Engineer: The target is a carrier domain-containing protein from Actinomycetes, possibly a single domain of it.

Target sequence: MENTELAERLRAVFTDVMGTPPVNGLKTMPEDTENWDSLAQVRLFTAVERDFGLVLPKQLMLIGPDLGAFATAMDSAQ

Starting nanobody, numbered sequentially like the target: EVQLVESGGGLVQAGGSLRLSCVASGITISSSYLAWYRQPPGNERDWVATIWQGLTGSADSVKGRFTVSRDNAKNTLYLQMNSLEPEDTATYYCWDADNKIWGQGTLVTVSS

Predicted structure:
């Protein structure tokens, strides 16, 4: 489980990109989020890499499954 | 109007293979963000695989067994399912991420 600070920073980045906060924490899915489309996915990917100073797998530019996929990849990249 | 229609589901023995189809209308499938999801009986809908341009990705549980592809001339998305297991039993849905449209689903039942 990610620490609380990491989760809050990810929530902030998500909210900035999507214009709305995640409705279901790390289980928030693109189908639950109106503005989470293909462009928003790429913007989220880029924002997380930049804001956290990480290199993420390029497959994360694909939509699915949920916000938790980002958290998992971020833990592995550290 | 965007519509997605899945087909190809059915009853299959464990270890068998099945190919699902998702025929799209109202969008150009070659430029679309499309995904397969599945919903096992009595459970939540799970992501299976996504295709966008030259990239594909799939859930760990199906990696190496399921392949997502498309036929642009037929405007059709495919899911090739090999080495099927009873836990693959689910209703499989096609989903368009940009339009937020689901198909009606096609049932796959894998028996031992």
């Amino acid at each position: 489980m990610e620490n609380t600070e990491l989760a809050e920073r990810l929530r902030a980045v998500f909210t900035d990109v999507m214009g709305t906060p995640p409705v279901n924490g790390l289980k928030t899915m693109p189908e639950d989020t109106e503005n989470w489309d293909s462009l928003a996915q790429v913007r989220l990917f880029t924002a997380v890499e930049r804001d956290f100073g990480l290199v993420l797998p390029k497959q994360l530019m694909l939509i699915g499954p949920d916000l938790g996929a980002f958290a998992t990849a971020m833990d592995s990249a550290q | 109007e965007v519509q997605l229609v899945e087909s190809g589901g059915g009853l299959v023995q464990a270890g068998g293979s099945l190919r699902l189809s998702c025929v799209a209308s109202g969008i150009t499938i070659s430029s679309s963000y499309l995904a397969w999801y599945r919903q096992p009986p009595g459970n939540e809908r799970d992501w299976v695989a996504t295709i966008w341009q030259g990239l594909t990705g799939s859930a760990d549980s199906v990696k190496g067994r399921f392949t997502v592809s498309r036929d642009n001339a037929k405007n059709t998305l495919y899911l090739q399912m090999n080495s099927l297991e009873p836990e693959d039993t689910a209703t499989y849905y096609c989903w368009d991420a940009d339009n937020k449209i689901w198909g009606q689903g096609t049932l796959v039942t894998v028996s031992s």

Analyst: All structures and binding effects here are computed, not measured.

Engineer: The first trial changes the binder's L to I at position 55 in CDR2 and D to E at position 98 in CDR3. Is that an improvement?

Analyst: The starting design has no reliable pose, so neither original residue has contacts to report. The prediction is a step backward. The variant has no dependable pose either, leaving the drop unexplained, and we keep the start.

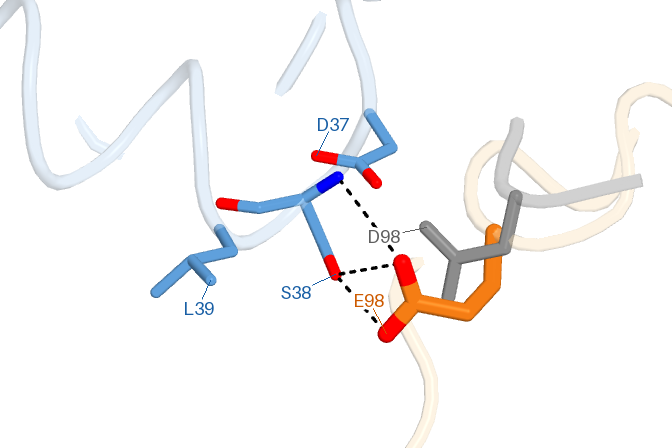
D to E at position 98 near target D37, S38 and L39, with the old side chain gray, the new one orange and target residues blue. Here and below, any dashes link polar atoms that lie close in one sampled model; only those that persist from model to model count as bonds in the text.

Engineer: What consequence does I to V at position 29 have? That CDR1 residue has no established contacts.

Analyst: Essentially none; predicted binding is unchanged. Trimming a methyl group leaves the pose uncertain, and the start remains the working design.

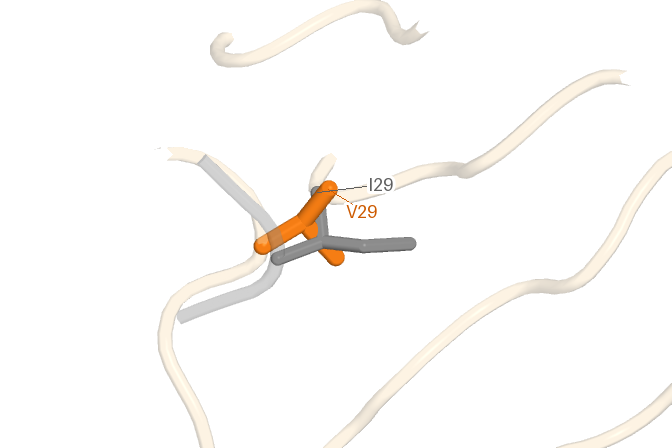
I to V at position 29, with no target residue close enough to draw.

Engineer: What happens if we go with W to F at position 52 and A to L at position 97, neither of which has known partners?

Analyst: Predicted binding improves greatly, and a credible pose appears. Binder F52 rests on target S38 and V42, and L97 on target P30, D37 and S38. Leucine may fill space that alanine cannot, and the smaller ring may fit more easily, but their shares are inseparable. Both enter the working design.

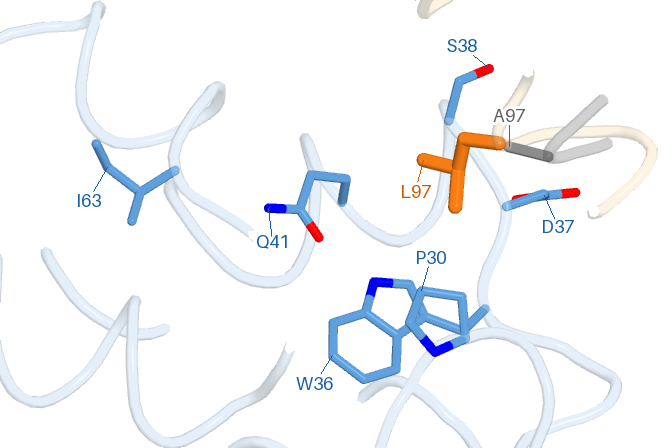
A to L at position 97, with target P30, D37, S38 and I63.

Engineer: Take those same residues, with the contacts you just described. Is F to M at position 52 with L to T at position 97 an improvement?

Analyst: No, it's a large predicted step backward. M52 lies against target S38, M61 and L62, while T97 keeps only P30. Binder Y33 also loses its hold on target M61. Short, polar threonine probably covers less surface, though methionine may share the blame.

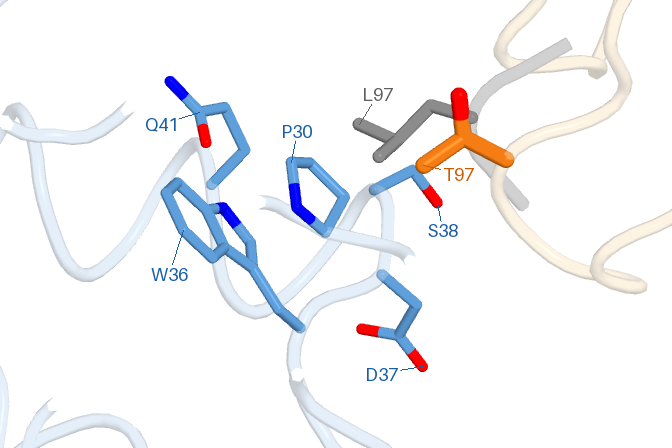
L to T at position 97, with target P30, D37 and S38.

Engineer: Back on the working design, L97 touches target P30, D37 and S38. Binder K100, also in CDR3, meets target P30 and E31 and hydrogen-bonds to the W36 backbone. What follows from L to V at position 97 and K to P at position 100?

Analyst: Modelled binding becomes much weaker, with no trustworthy pose. Valine has less reach, and proline restricts the loop and cannot donate a hydrogen bond. Either could be responsible.

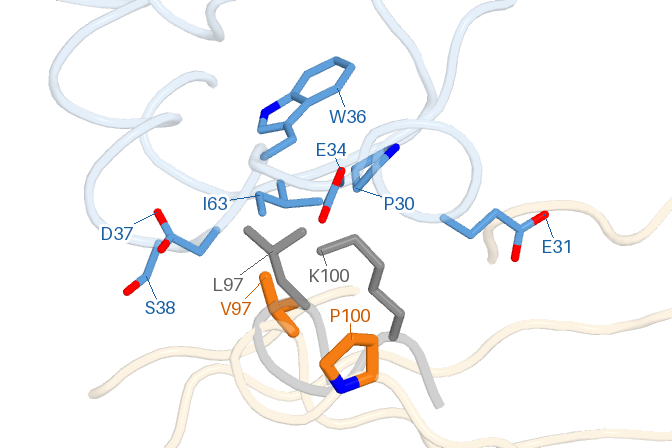
L to V at position 97 and K to P at position 100, with target P30, E31, W36 and S38.

Engineer: Binder T50 in CDR2 touches target L62 and hydrogen-bonds to its backbone, while K100 holds the target's P30–W36 loop. What happens with T to M at position 50 and K to V at position 100?

Analyst: Binding is expected to get far weaker, and the pose becomes uncertain. Both replacements remove hydrogen-bonding side chains, a plausible reason for the loss.

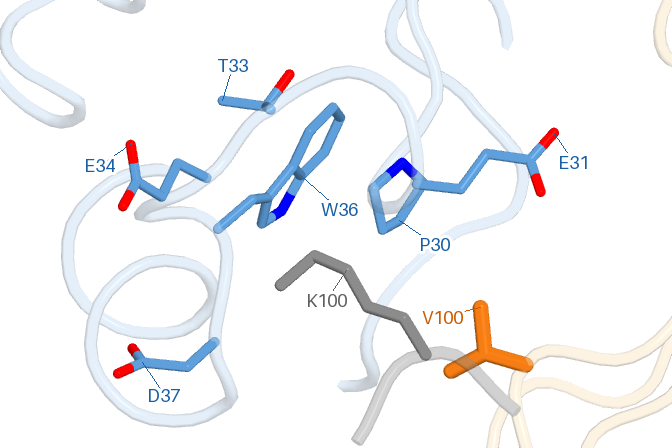
K to V at position 100, with target P30, E31, E34 and W36.

Engineer: Binder G57 in CDR2 only grazes target L62, and L97 sits against target P30, D37 and S38. Is G to M at position 57 with L to H at position 97 an improvement?

Analyst: No, the prediction is much worse, without a reliable pose. Histidine's polar ring may be a poor substitute for leucine, but the pair doesn't isolate it.

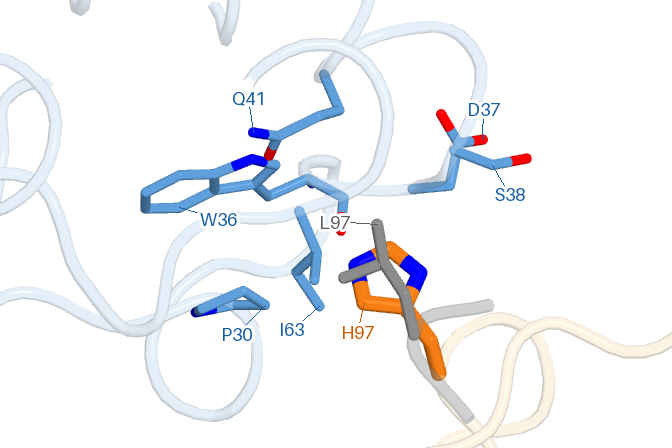
L to H at position 97, with target P30, D37, S38 and I63.

Engineer: Binder D98 hydrogen-bonds to the side chain and backbone of target S38, but lies near the like-charged D37. What does D to W at position 98 do?

Analyst: Predicted binding becomes far weaker, and no clear pose remains. This lone replacement suggests that aspartate's compact fit and hydrogen bonds are worth more than relief from charge repulsion.

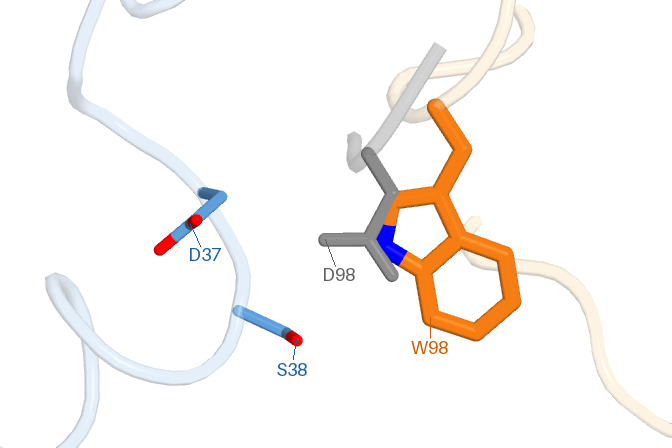
D to W at position 98, with target D37 and S38.

Engineer: In CDR1, I29 has no steady partner, while Y33 touches target M61 and L62 and hydrogen-bonds to their backbones. What if we go with I to V at position 29 and Y to M at position 33?

Analyst: The prediction improves greatly. V29 still makes no lasting contact, while M33 nestles against target S38, L62 and I63. Binder T50 shifts its hydrogen bond to the target's I63 backbone. Since V29 alone was neutral in the starting design, flexible methionine fitting this hydrophobic patch is the likelier cause. Both are carried forward.

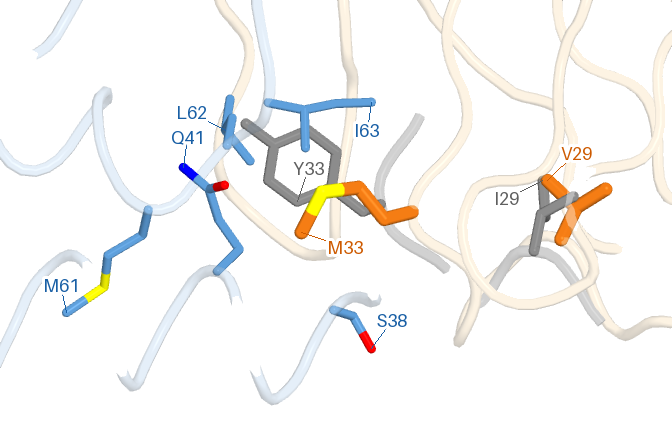
Y to M at position 33 and I to V at position 29, with target S38, M61, L62 and I63.

Engineer: Binder T50 now touches target L62 and I63 besides making that bond, and T56 in CDR2 brushes target Q59 and L62. Is T to A at position 50 with T to N at position 56 an improvement?

Analyst: No, it's a predicted step backward. N56 stays peripheral, and A50 scarcely reaches L62 and I63. Binder W47 gains a bond to the I63 backbone, but F52 and W95 lose contacts. Threonine 50's missing hydroxyl and methyl probably matter most.

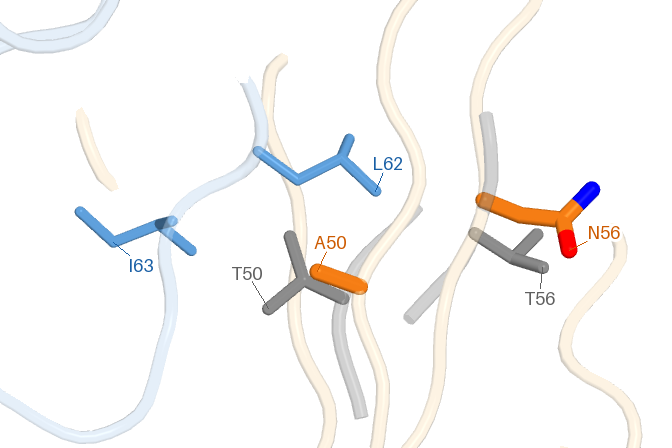
T to A at position 50 and T to N at position 56, with target L62 and I63.

Engineer: Binder G57 skims target L62. K100 now bonds to the backbones of target P30 and W36 and touches E34. What is the consequence of G to A at position 57 and K to W at position 100?

Analyst: Computed binding becomes much weaker. A57 meets target Q59, and W100 lies on E31, T33 and E34 without lysine's backbone bonds. Packing seems a poor trade for those bonds and a positive charge beside an acidic loop.

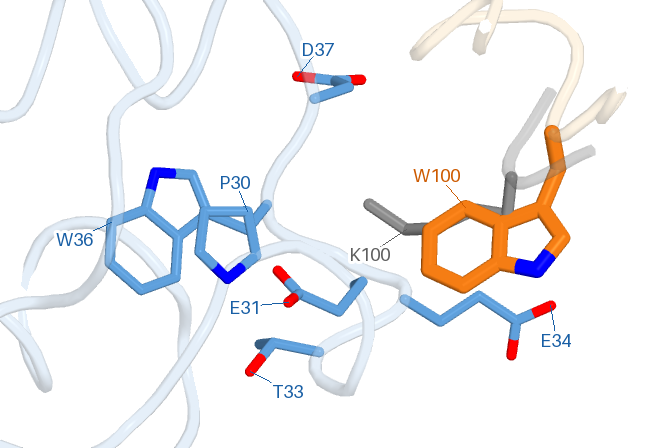
K to W at position 100, with target P30, E31, T33, E34 and W36.

Engineer: Binder M33 contacts target S38, L62 and I63, and nearby A35 just reaches I63. What happens with M to F at position 33 and A to F at position 35?

Analyst: Predicted binding gets far weaker. F33 keeps the same partners and F35 presses on I63, but binder T50 and W95 lose their packing on I63, and F52 leaves L62. The rigid rings may crowd out their neighbours.

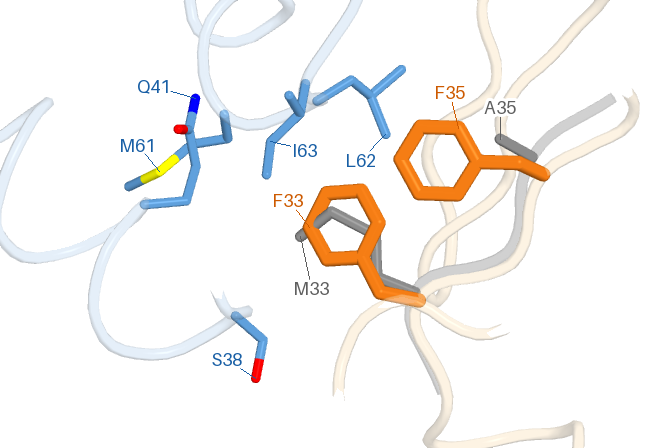
M to F at position 33 and A to F at position 35, with target S38, L62 and I63.

Engineer: Binder L97 now spans target P30, D37, S38 and I63, and D98 still bonds to S38. Is L to V at position 97 with D to F at position 98 an improvement?

Analyst: No, it's predicted to be far worse, with no dependable pose. Shorter reach at 97 and lost hydrogen bonds at 98 could both contribute.

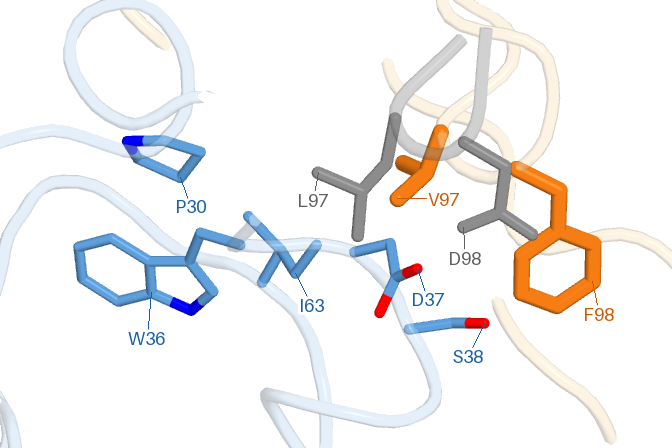
L to V at position 97 and D to F at position 98, with target P30, D37, S38 and I63.

Engineer: Binder F52 rests on target L62, and L55 on M61 and L62. What comes of F to R at position 52 and L to F at position 55?

Analyst: Modelled binding becomes much weaker, and the pose is unresolved. A charge may be unwelcome against this greasy surface, or the ring at 55 may fit badly.

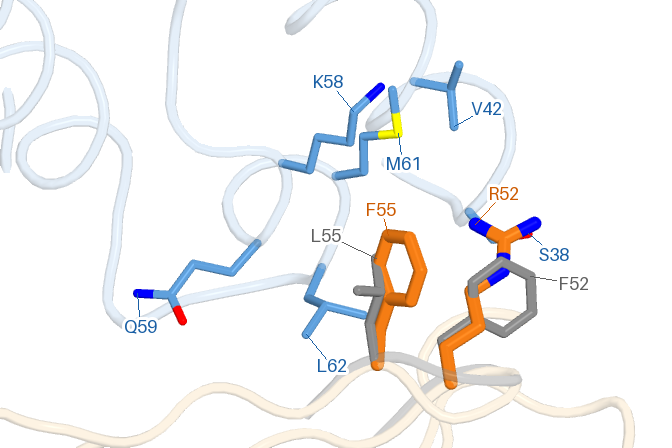
F to R at position 52 and L to F at position 55, with target V42, M61 and L62.

Engineer: What happens with G to A at position 57 alone, where glycine hardly reaches target L62?

Analyst: Nothing really; the prediction is roughly unchanged. A57 settles against L62, but binder M33 and T50 lose contact with target I63. We keep glycine. Alanine's neutrality points to W100 as the cause of the earlier pair's drop.

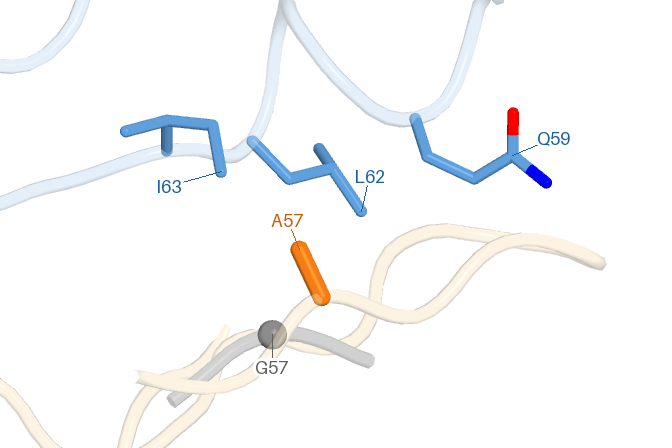
G to A at position 57, with target Q59, L62 and I63.

Engineer: With binder L97 between target P30 and I63, and D98 bonded to S38, is L to Y at position 97 plus D to Y at position 98 an improvement?

Analyst: No, it's a large predicted step backward, and no convincing pose emerges. The tyrosines may be too bulky here, and a phenol is unlikely to reproduce aspartate's bonding geometry.

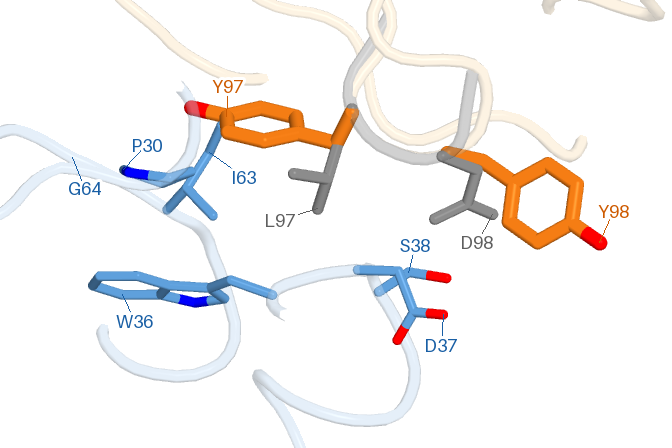
L to Y at position 97 and D to Y at position 98, overlaid on the working design's pose with target P30, D37, S38 and I63.

Engineer: Binder F52 and L55 both cover target L62, with L55 also on M61. What is the consequence of F to L at position 52 and L to D at position 55?

Analyst: Binding is expected to become far weaker. L52 still touches L62, but D55 only brushes it and no longer meets M61. A short, charged side chain probably suits that hydrophobic patch poorly, though losing the ring may also count.

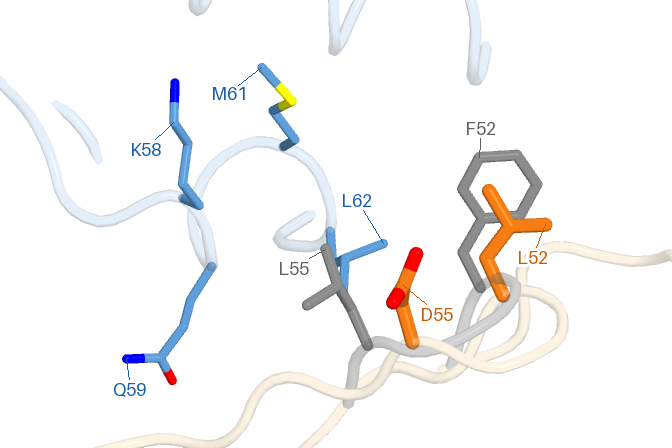
F to L at position 52 and L to D at position 55, with target M61 and L62.

Engineer: What happens if we go with G to R at position 57, starting again from glycine's faint contact with target L62?

Analyst: Predicted binding improves. R57 lies along target Q59, L60 and L62 and hydrogen-bonds to the backbones of L62, I63 and G64. Framework residue Y37 also gains a bond to target E31. Arginine's long reach and hydrogen-bond donors probably engage carbonyls that alanine cannot. It joins the working design.

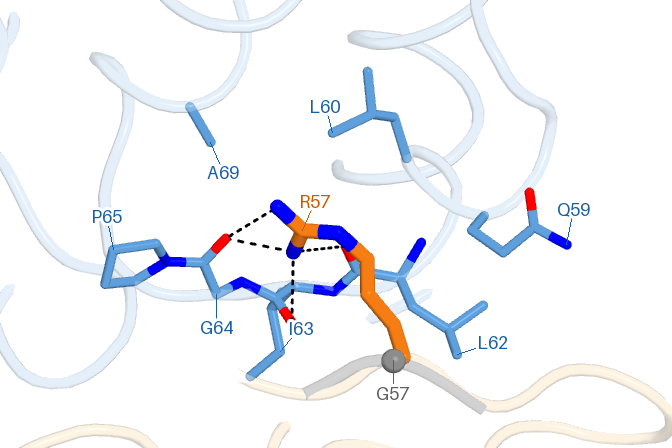
G to R at position 57, with target Q59, L60, L62, I63 and G64.

Engineer: Binder K100 now bonds to the backbones of target P30, T33 and W36 and touches E34. Is K to Y at position 100 an improvement?

Analyst: No, the prediction is far worse, with no reliable pose. This replacement isolates the lysine, whose charged amine seems to anchor the loop in a way tyrosine cannot.

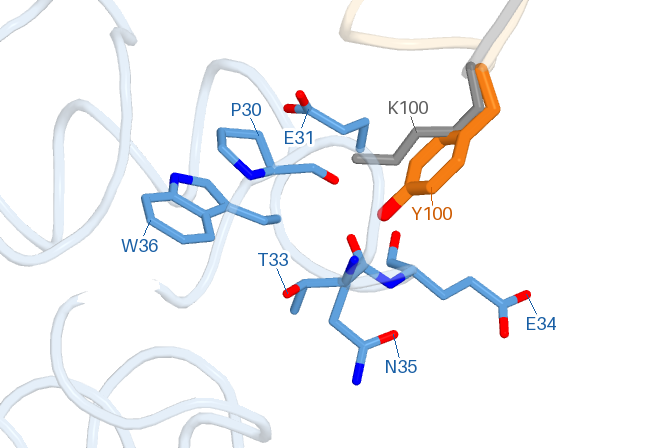
K to Y at position 100, overlaid on the working design's pose with target P30, T33, E34 and W36.

Engineer: Which design is best overall?

Analyst: The one carrying V29, M33, F52, R57 and L97. It has a well-defined modelled interface and is predicted to bind far better than the start.

Final sequence: EVQLVESGGGLVQAGGSLRLSCVASGITVSSSMLAWYRQPPGNERDWVATIFQGLTRSADSVKGRFTVSRDNAKNTLYLQMNSLEPEDTATYYCWDLDNKIWGQGTLVTVSS

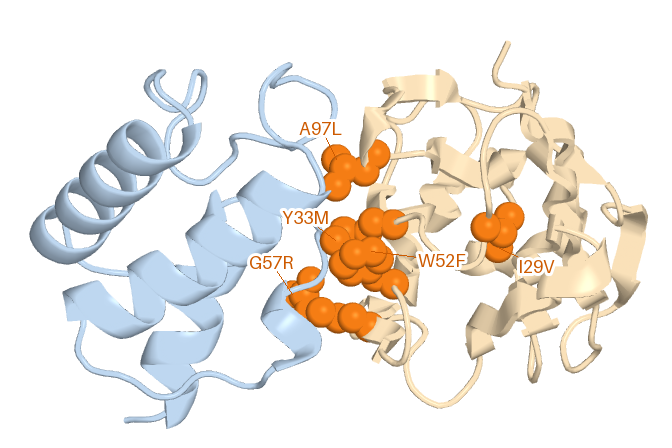
The final complex, with the target pale blue, the binder pale orange and side chains that differ from the start as orange spheres.

Engineer: What does this target want from a binder?

Analyst: The predictions favor hydrophobic cover around target L62 and I63: flexible M33, aromatic F52, and leucines at binder positions 55 and 97, with L97 also reaching target D37 and S38. Binder W47 and W95 add packing, and Y37 and W102 meet target E31.

They also favor well-placed hydrogen bonds: T50 and R57 to the backbone around target I63, D98 to target S38, and K100 to the backbone of the acidic P30–W36 loop.

The clearest things to avoid are aromatic replacements for binder D98 and K100. Paired replacements also argue, less directly, against shorter, polar or bulkier residues at 97, charges at 52 or 55, rings at both 33 and 35, and giving up threonine at 50.